Student: The target is the protein TonB from Pseudomonadota: MSFLRSATVLAASLMIALAAHAAPKIVKKVPPDFPAEASKKGISTGVVKAKLVIEADGKVSDVEIVEAEPKRVFDRAVKAALMEWKFEPGEKTSHEVKLVFKNED

The starting minibinder is: SLERLLKIRRRFIRKFKRRMEFYGDEEEEYAKKARKILKKYYKDFNKLFEEAIKSLNDPKKYEKLYKKLKKVIEELNQVPELALNA

Predicted structure:
């Protein structure tokens, strides 16, 4: 994006954009447990993409599973863990994360 | 017994490796703190494990060390909170 020019108006817009520009910063992240049922079935890997709703105080208020491979194996473990994540306070926003599961033998 | 110690060691190593991978983002400050704490527990576990091996013929000392090994595995669950306060 080339909106950032050296004009005075562009400088003021950049300062406002910098104040509003915040990728959510993680303050605490909790790993999901590897489900015992997956281990029993010989499922050793998985990938889950989830969307988090992050409140202004940095707490996670909702978790939506966007994609999961395999489906419905790691979903509950991901939701339980992501609900314990915390971010720096800021504007209410949503954020997508990808979690990879490996159970090495 | 030795078999019991090897089993608890495998349990620890599996959990430790998974958590180290989870916090594998080299540049994230919280992840750096979490990895540092995990590495401390790795050292603590190994020290206790060596002592337990040496104590196989002393049942009272062995059982105390085995309980401590189990506790270190459980302490890995506290790493997220400990890293928050580090």
């Amino acid at each position: 994006m080339s909106f950032l020019r050296s004009a005075t108006v562009l400088a003021a817009s950049l300062m406002i954009a910098l104040a509003a520009h915040a990728a959510p910063k993680i303050v605490k992240k909790v790993p999901p447990d590897f489900p015992a049922e997956a281990s029993k079935k010989g499922i050793s890997t998985g990938v889950v993409k989830a969307k988090l709703v992050i409140e202004a105080d940095g707490k996670v208020s909702d978790v939506e599973i966007v994609e999961a491979e395999p489906k419905r194996v790691f979903d509950r473990a991901v939701k339980a863990a992501l609900m314990e994540w915390k971010f720096e306070p800021g504007e209410k926003t949503s954020h997508e994360v990808k979690l990879v599961f490996k159970n090495e033998d | 017994s030795l078999e019991r110690l090897l089993k608890i060691r495998r349990r620890f190593i599996r959990k430790f490796k998974r958590r180290m991978e989870f916090y594998g983002d080299e540049e994230e400050e919280y992840a750096k703190k979490a990895r540092k704490i995990l590495k401390k527990y790795y050292k603590d576990f190994n020290k206790l494990f060596e002592e337990a091996i040496k104590s196989l013929n002393d049942p009272k000392k062995y059982e105390k060390l085995y309980k401590k090994l189990k506790k270190v595995i459980e302490e890995l669950n506290q790493v997220p909170e400990l890293a928050l306060n580090a």

All structures and effects on binding here are computed predictions, not measurements.

The first step is R18Q+F22T. In binder helix 1, Arg18 hydrogen-bonds to the backbone of target Pro32, while Phe22 rests against target Lys29, Val30, Pro31, Pro32 and Trp85. What happens?

Tutor: Predicted affinity is much lower, and no reliable binding arrangement emerges. Threonine probably cannot cover the largely nonpolar patch under the phenyl ring, though losing arginine may also matter. The starting design remains the incumbent, the best so far, on which the next edits are made.

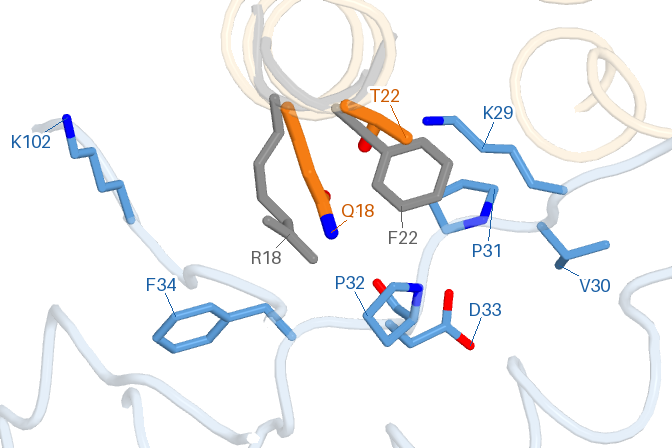
F22T and R18Q are overlaid on the earlier pose near target Lys29 to Phe34, with old side chains gray, new ones orange and target residues blue. Throughout, dashed lines are the polar contacts of just the one model drawn; the text goes by what most predictions agree on, which may be fewer bonds.

Student: What about D25K+A83E+L84I? Binder Asp25 and Ala83 have no consistent target contact, and Leu84, in helix 3, lies against target Val27 and Lys28.

Tutor: The variant has far lower predicted affinity and cannot be placed with confidence. Isoleucine's branching near the backbone may suit the helix poorly, but the charge changes could equally be responsible.

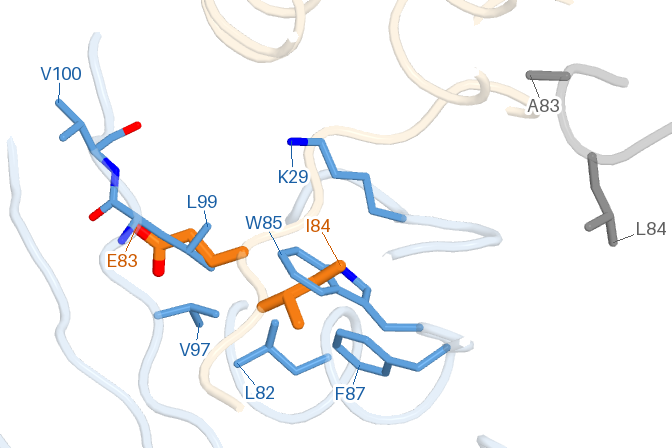
L84I and A83E are overlaid on the earlier pose, with target residues including Lys29, Trp85 and Phe87.

Student: In K17Q+P80F, binder Lys17 has no regular partner, while Pro80 in helix 3 sits against target Lys28 and Val30. How does that fare?

Tutor: Predicted affinity falls steeply, and the binder's placement is uncertain. A phenyl ring may be too large for a spot that accommodates compact proline, although that edit is not isolated.

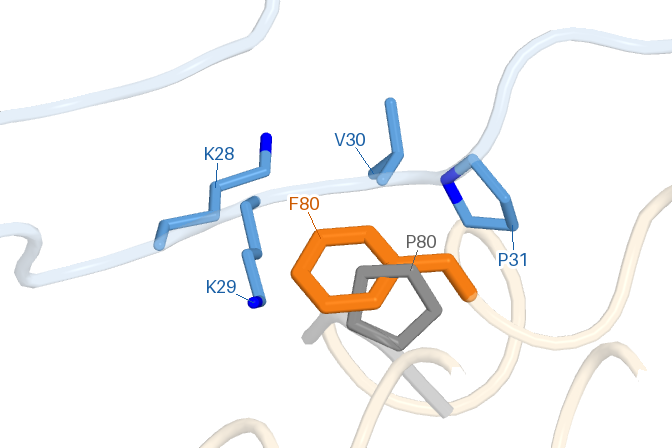
P80F is shown with target Lys28, Lys29, Val30 and Pro31.

Student: And A31S? Ala31, in binder helix 2, makes no lasting contact with TonB.

Tutor: Predicted affinity is higher, so this becomes the incumbent. Ser31 only grazes target Lys29. Its hydroxyl may give the lysine a favorable polar neighbor, but so faint a contact does not fully explain the gain.

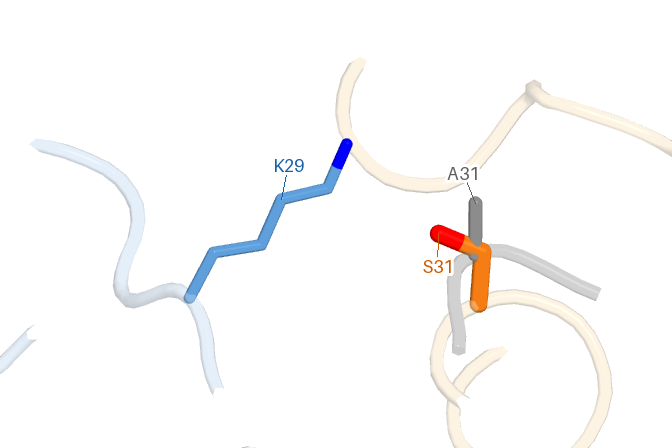
A31S is shown with target Lys29.

Student: Next is E28S+Y30R. Glu28, in a binder loop, touches target Ile26 and forms a salt bridge with Lys29. Binder Tyr30, in helix 2, lies along target Val27, Lys28 and Lys29, hydrogen-bonding to the Lys29 backbone.

Tutor: That gives much lower predicted affinity, with no dependable pose. Removing a negative charge and adding a positive one beside the target's lysines plausibly turns attraction into repulsion.

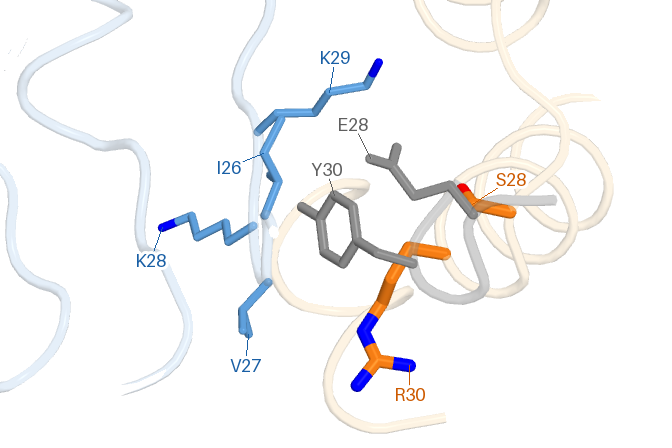
Y30R and E28S appear with target Ile26 through Lys29.

Student: What does E28D+E81M do? Binder Glu28 has those contacts with target Ile26 and Lys29, and binder Glu81, in helix 3, forms a salt bridge with target Lys28.

Tutor: It lowers predicted affinity greatly. Asp28 keeps no stable contact, and Met81 merely brushes target Lys28. Aspartate retains the charge but seems too short to reach, while methionine is uncharged. Either lost salt bridge could contribute.

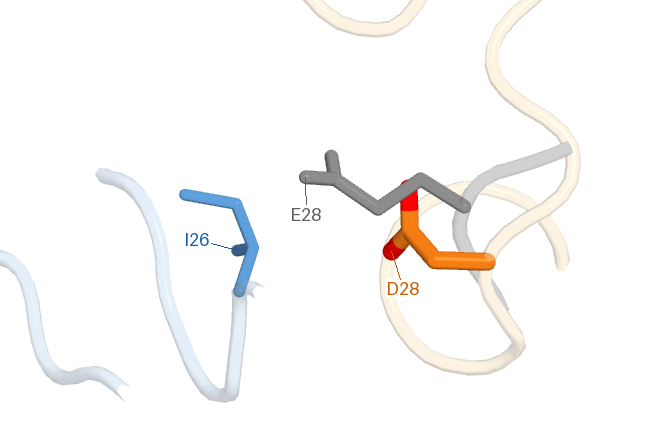
E28D is shown with target Ile26, the old binder overlaid on the new pose.

Student: Then comes K15R+F22S+Y30D. Binder Lys15 has no steady partner, Phe22 covers target Lys29 to Pro31 and Trp85, and binder Tyr30 lines target Val27 to Lys29.

Tutor: Predicted affinity is far below the incumbent's, and no convincing complex forms. Replacing both aromatic rings with small polar groups probably removes much of the buried surface, though the individual costs are unknown.

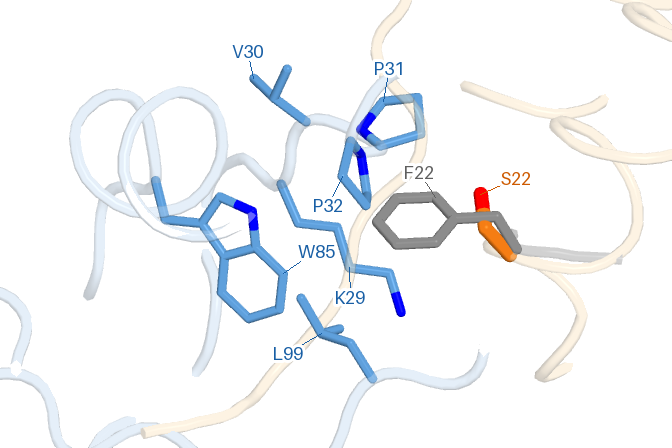
F22S is overlaid on the earlier pose, with target Lys29 to Pro32, Trp85 and Leu99.

Student: How about Y30W+L84E? Binder Tyr30 hydrogen-bonds to the backbone of target Lys29, and binder Leu84 now leans on target Lys28.

Tutor: Here predicted affinity is much lower. Trp30 covers the same stretch as tyrosine but bonds to the backbone of target Val27 instead. Binder Glu84 still touches target Lys28 and adds a salt bridge to Lys86. Meanwhile, binder Tyr23 loses its hydrogen bond and Glu28 its salt bridge, both to target Lys29. The bulky indole may disturb that network, but this pair cannot settle which edit is responsible.

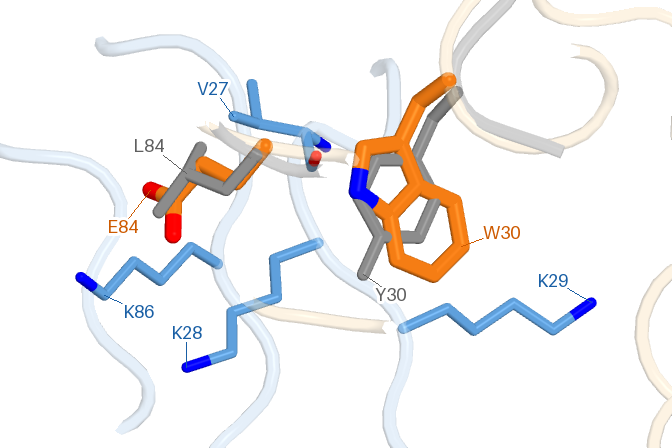
Y30W and L84E appear with target Val27, Lys28, Lys29 and Lys86.

Student: And F22W+Y23F? Binder Phe22 occupies the patch around target Pro31 and Trp85, while binder Tyr23 touches target Lys29 and hydrogen-bonds to its backbone.

Tutor: Predicted affinity drops sharply. Trp22 reaches further, to target Pro32 and Leu99, and hydrogen-bonds with Lys29. Phe23 stays against that lysine but loses its hydrogen bond. The missing hydroxyl or the larger ring may be the cost; either way, broader contact does not guarantee a better prediction.

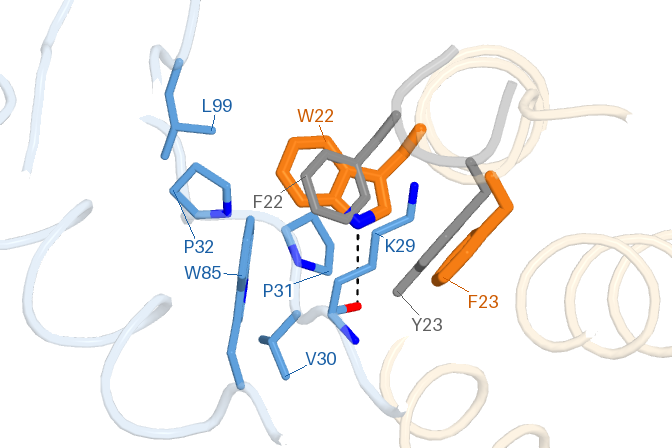
F22W and Y23F appear with target Lys29 to Pro32, Trp85 and Leu99.

Student: E81L changes only the binder glutamate that pairs with target Lys28. What follows?

Tutor: Lower predicted affinity. Leu81 finds no consistent partner. Since the edit stands alone, it suggests that the salt bridge is useful and a nonpolar side chain cannot replace it.

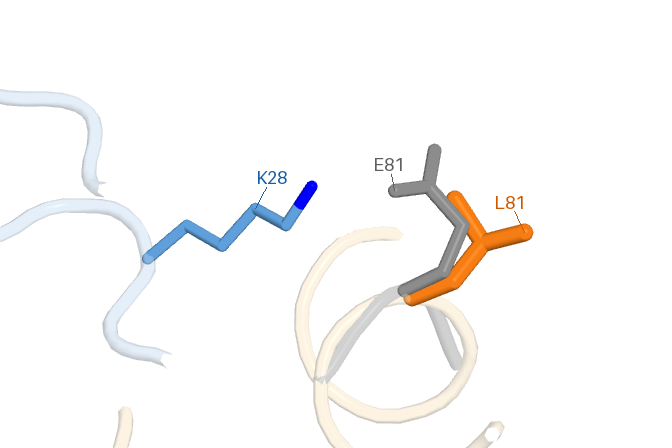
E81L is shown with target Lys28.

Student: What of P80L, at the binder proline resting on target Lys28 and Val30?

Tutor: Predicted affinity is far lower. Leu80 holds no steady contact, binder Leu84 leaves target Lys28, and binder Glu81 comes near the like-charged target Glu84. Proline's compact shape or its backbone constraint probably helps seat helix 3.

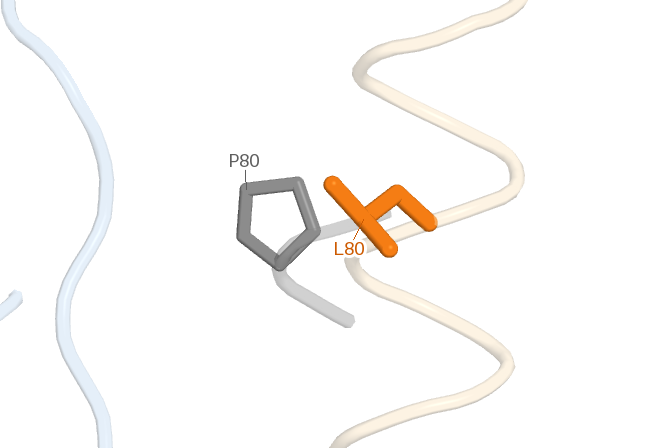
P80L is shown with the old binder overlaid on the new pose and no target residue near enough to draw.

Student: Next is R19L+Y30H. Arg19, in binder helix 1, touches target Pro31 and forms a salt bridge with Asp33. Binder Tyr30 still runs along target Val27 to Lys29.

Tutor: Predicted affinity rises, and both edits join A31S in the incumbent. Leu19 keeps the Pro31 contact without the salt bridge. His30 preserves tyrosine's packing and its bond to the target Lys29 backbone. Leucine may suit the nonpolar proline ring, and histidine may do tyrosine's job in less space, but neither can be credited alone.

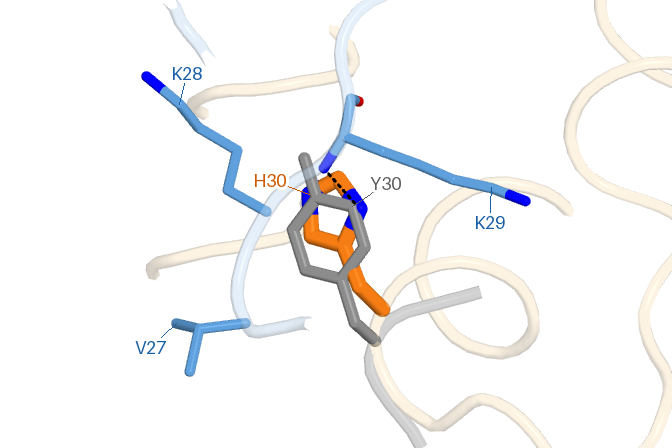
Y30H is shown with target Val27, Lys28 and Lys29.

Student: What if H30W replaces that histidine, with its packing and its bond to target Lys29?

Tutor: The result is much lower predicted affinity. The binder adopts a different pose, and Trp30, still against the same stretch, again bonds to the backbone of target Val27. This isolates tryptophan as unfavorable, probably because its larger ring puts the hydrogen-bond donor elsewhere.

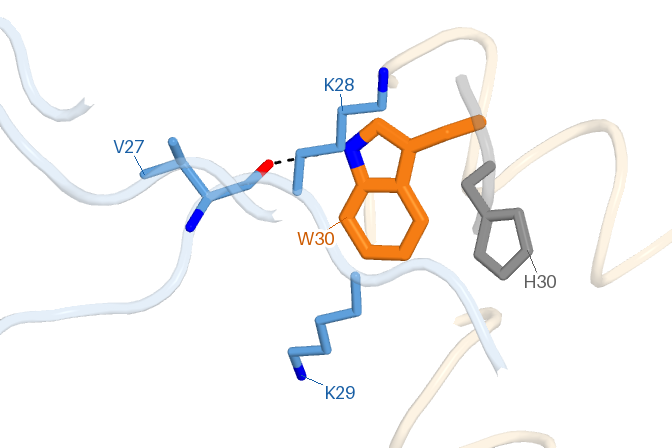
H30W appears with target Val27 to Lys29, the old binder overlaid on the new pose.

Student: And E28D+H30E? Binder Glu28 touches target Ile26 and pairs with Lys29, whose backbone bonds to binder His30.

Tutor: Predicted affinity is again far lower, with no trustworthy placement. Negative charge near the target's lysines appears insufficient by itself; the reach of Glu28, the ring of His30 or both probably matter.

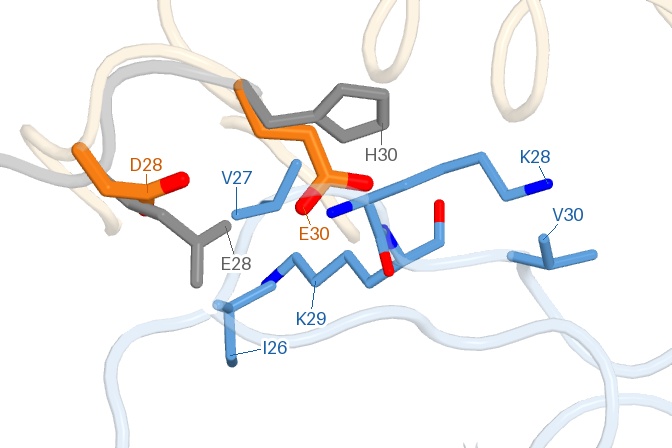
H30E and E28D are overlaid on the earlier pose, with target Ile26 through Val30.

Student: In P80L+L84V, both original binder residues touch target Lys28, and the proline also meets target Val30. How does it go?

Tutor: There is a large fall in predicted affinity. Leu80 touches only Val30, while Val84 keeps Lys28. Binder Leu19 leaves target Pro31, binder Glu28 stops packing against target Lys29, and binder His30 gains a bond to the target Val27 backbone. Such distant changes suggest that the whole binder shifts.

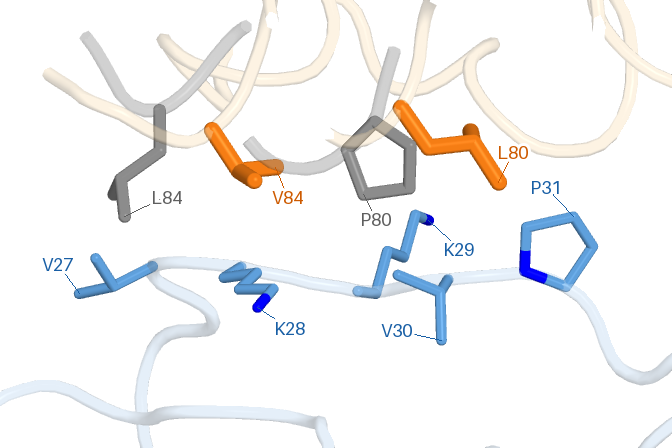
P80L and L84V appear with target Val27 through Pro31.

Student: What about L19Y+I53K+L84E? Binder Leu19 rests on target Pro31, Ile53 in binder helix 2 has no regular target contact, and binder Leu84 meets target Lys28.

Tutor: Predicted affinity is higher, and all three edits enter the incumbent. Tyr19 stays on Pro31, and Lys53 has no steady partner. Binder Glu84 keeps target Lys28 and gains a salt bridge to Lys86. Binder Arg18 now lies against target Phe34 and Lys102, although binder Glu81 approaches the like-charged target Glu84. The new bridge and packing plausibly help, but no edit is isolated. L84E also appears in the earlier loss with Y30W, which points further toward tryptophan as the problem there.

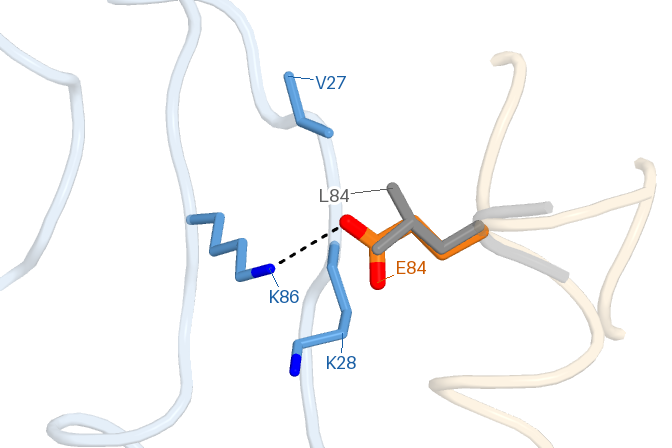
L84E is shown with target Val27, Lys28 and Lys86.

Student: How does R14T do? Arg14, in binder helix 1, touches target Asn103 and forms a salt bridge with Asp105.

Tutor: Predicted affinity is essentially unchanged, so the incumbent keeps Arg14. Thr14 retains only the Asn103 contact. The bridge to the end of the target chain seems to add little, perhaps because that end is mobile and exposed.

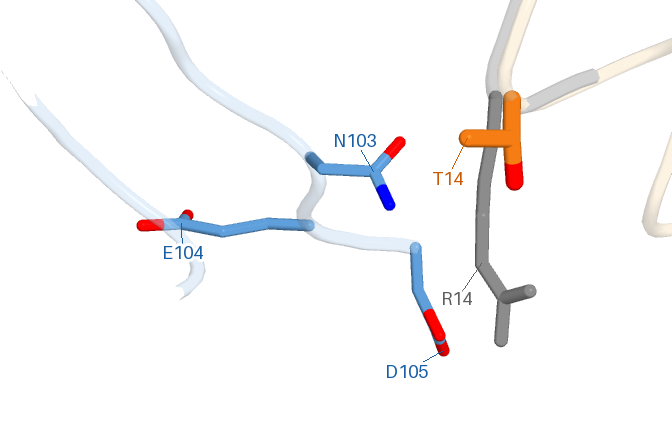
R14T appears with target Asn103, Glu104 and Asp105.

Student: And R10E+P80L+E84N? Binder Arg10 touches target Asp105, binder Pro80 sits on target Lys28 and Val30, and binder Glu84 contacts target Lys28 and pairs with Lys86.

Tutor: Predicted affinity comes out much lower. Glu10 loses contact, Leu80 touches target Lys28 to Val30, and Asn84 keeps Lys28 without the salt bridge. Binder Arg18 lets go of target Phe34, Lys102 and Asn103, and binder His30 gains a bond to the target Val27 backbone. P80L is a likely contributor, given its effect alone, but the charge changes may add to it.

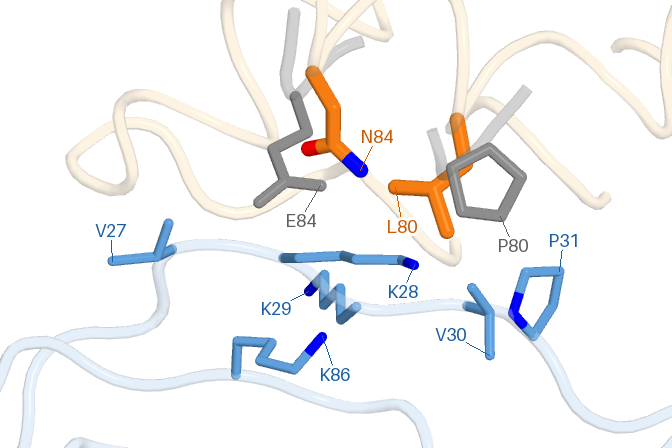
P80L and E84N appear with target Val27 through Pro31 and Lys86.

Student: Which design is best overall?

Tutor: The incumbent carrying R19Y+Y30H+A31S+I53K+L84E. Its interface is confidently modelled, and its predicted affinity is far higher than the starting design's. Its sequence is: SLERLLKIRRRFIRKFKRYMEFYGDEEEEHSKKARKILKKYYKDFNKLFEEAKKSLNDPKKYEKLYKKLKKVIEELNQVPELAENA

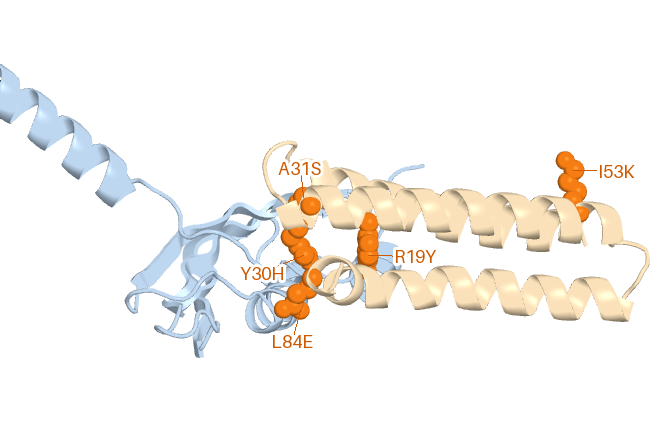
The whole final complex is shown with TonB pale blue, the binder pale orange and side chains that differ from the start as orange spheres.

Student: So what does TonB want from a binder?

Tutor: The predictions favor a close fit along the target loop from Ile26 to Pro31. On the binder, that means Phe22 over the patch at target Pro31 and Trp85, with tyrosine or leucine at position 19 beside it. Tyr23 and a histidine or tyrosine at position 30 supply hydrogen bonds to the target Lys29 backbone. Small, polar Ser31 also bonds to that lysine in the final model, and compact Pro80 fits against target Lys28 and Val30.

They also favor glutamates at binder positions 28, 81 and 84, facing target Lys29, Lys28 and Lys86 respectively, although only Glu81 is tested alone. The salt bridge from binder Arg14 appears dispensable.

The clearest things to avoid in the binder are tryptophan at 30 and leucine at 80 or 81. Combined edits also argue against stripping the rings from 22 and 30, removing the hydroxyl at 23 or shortening Glu28.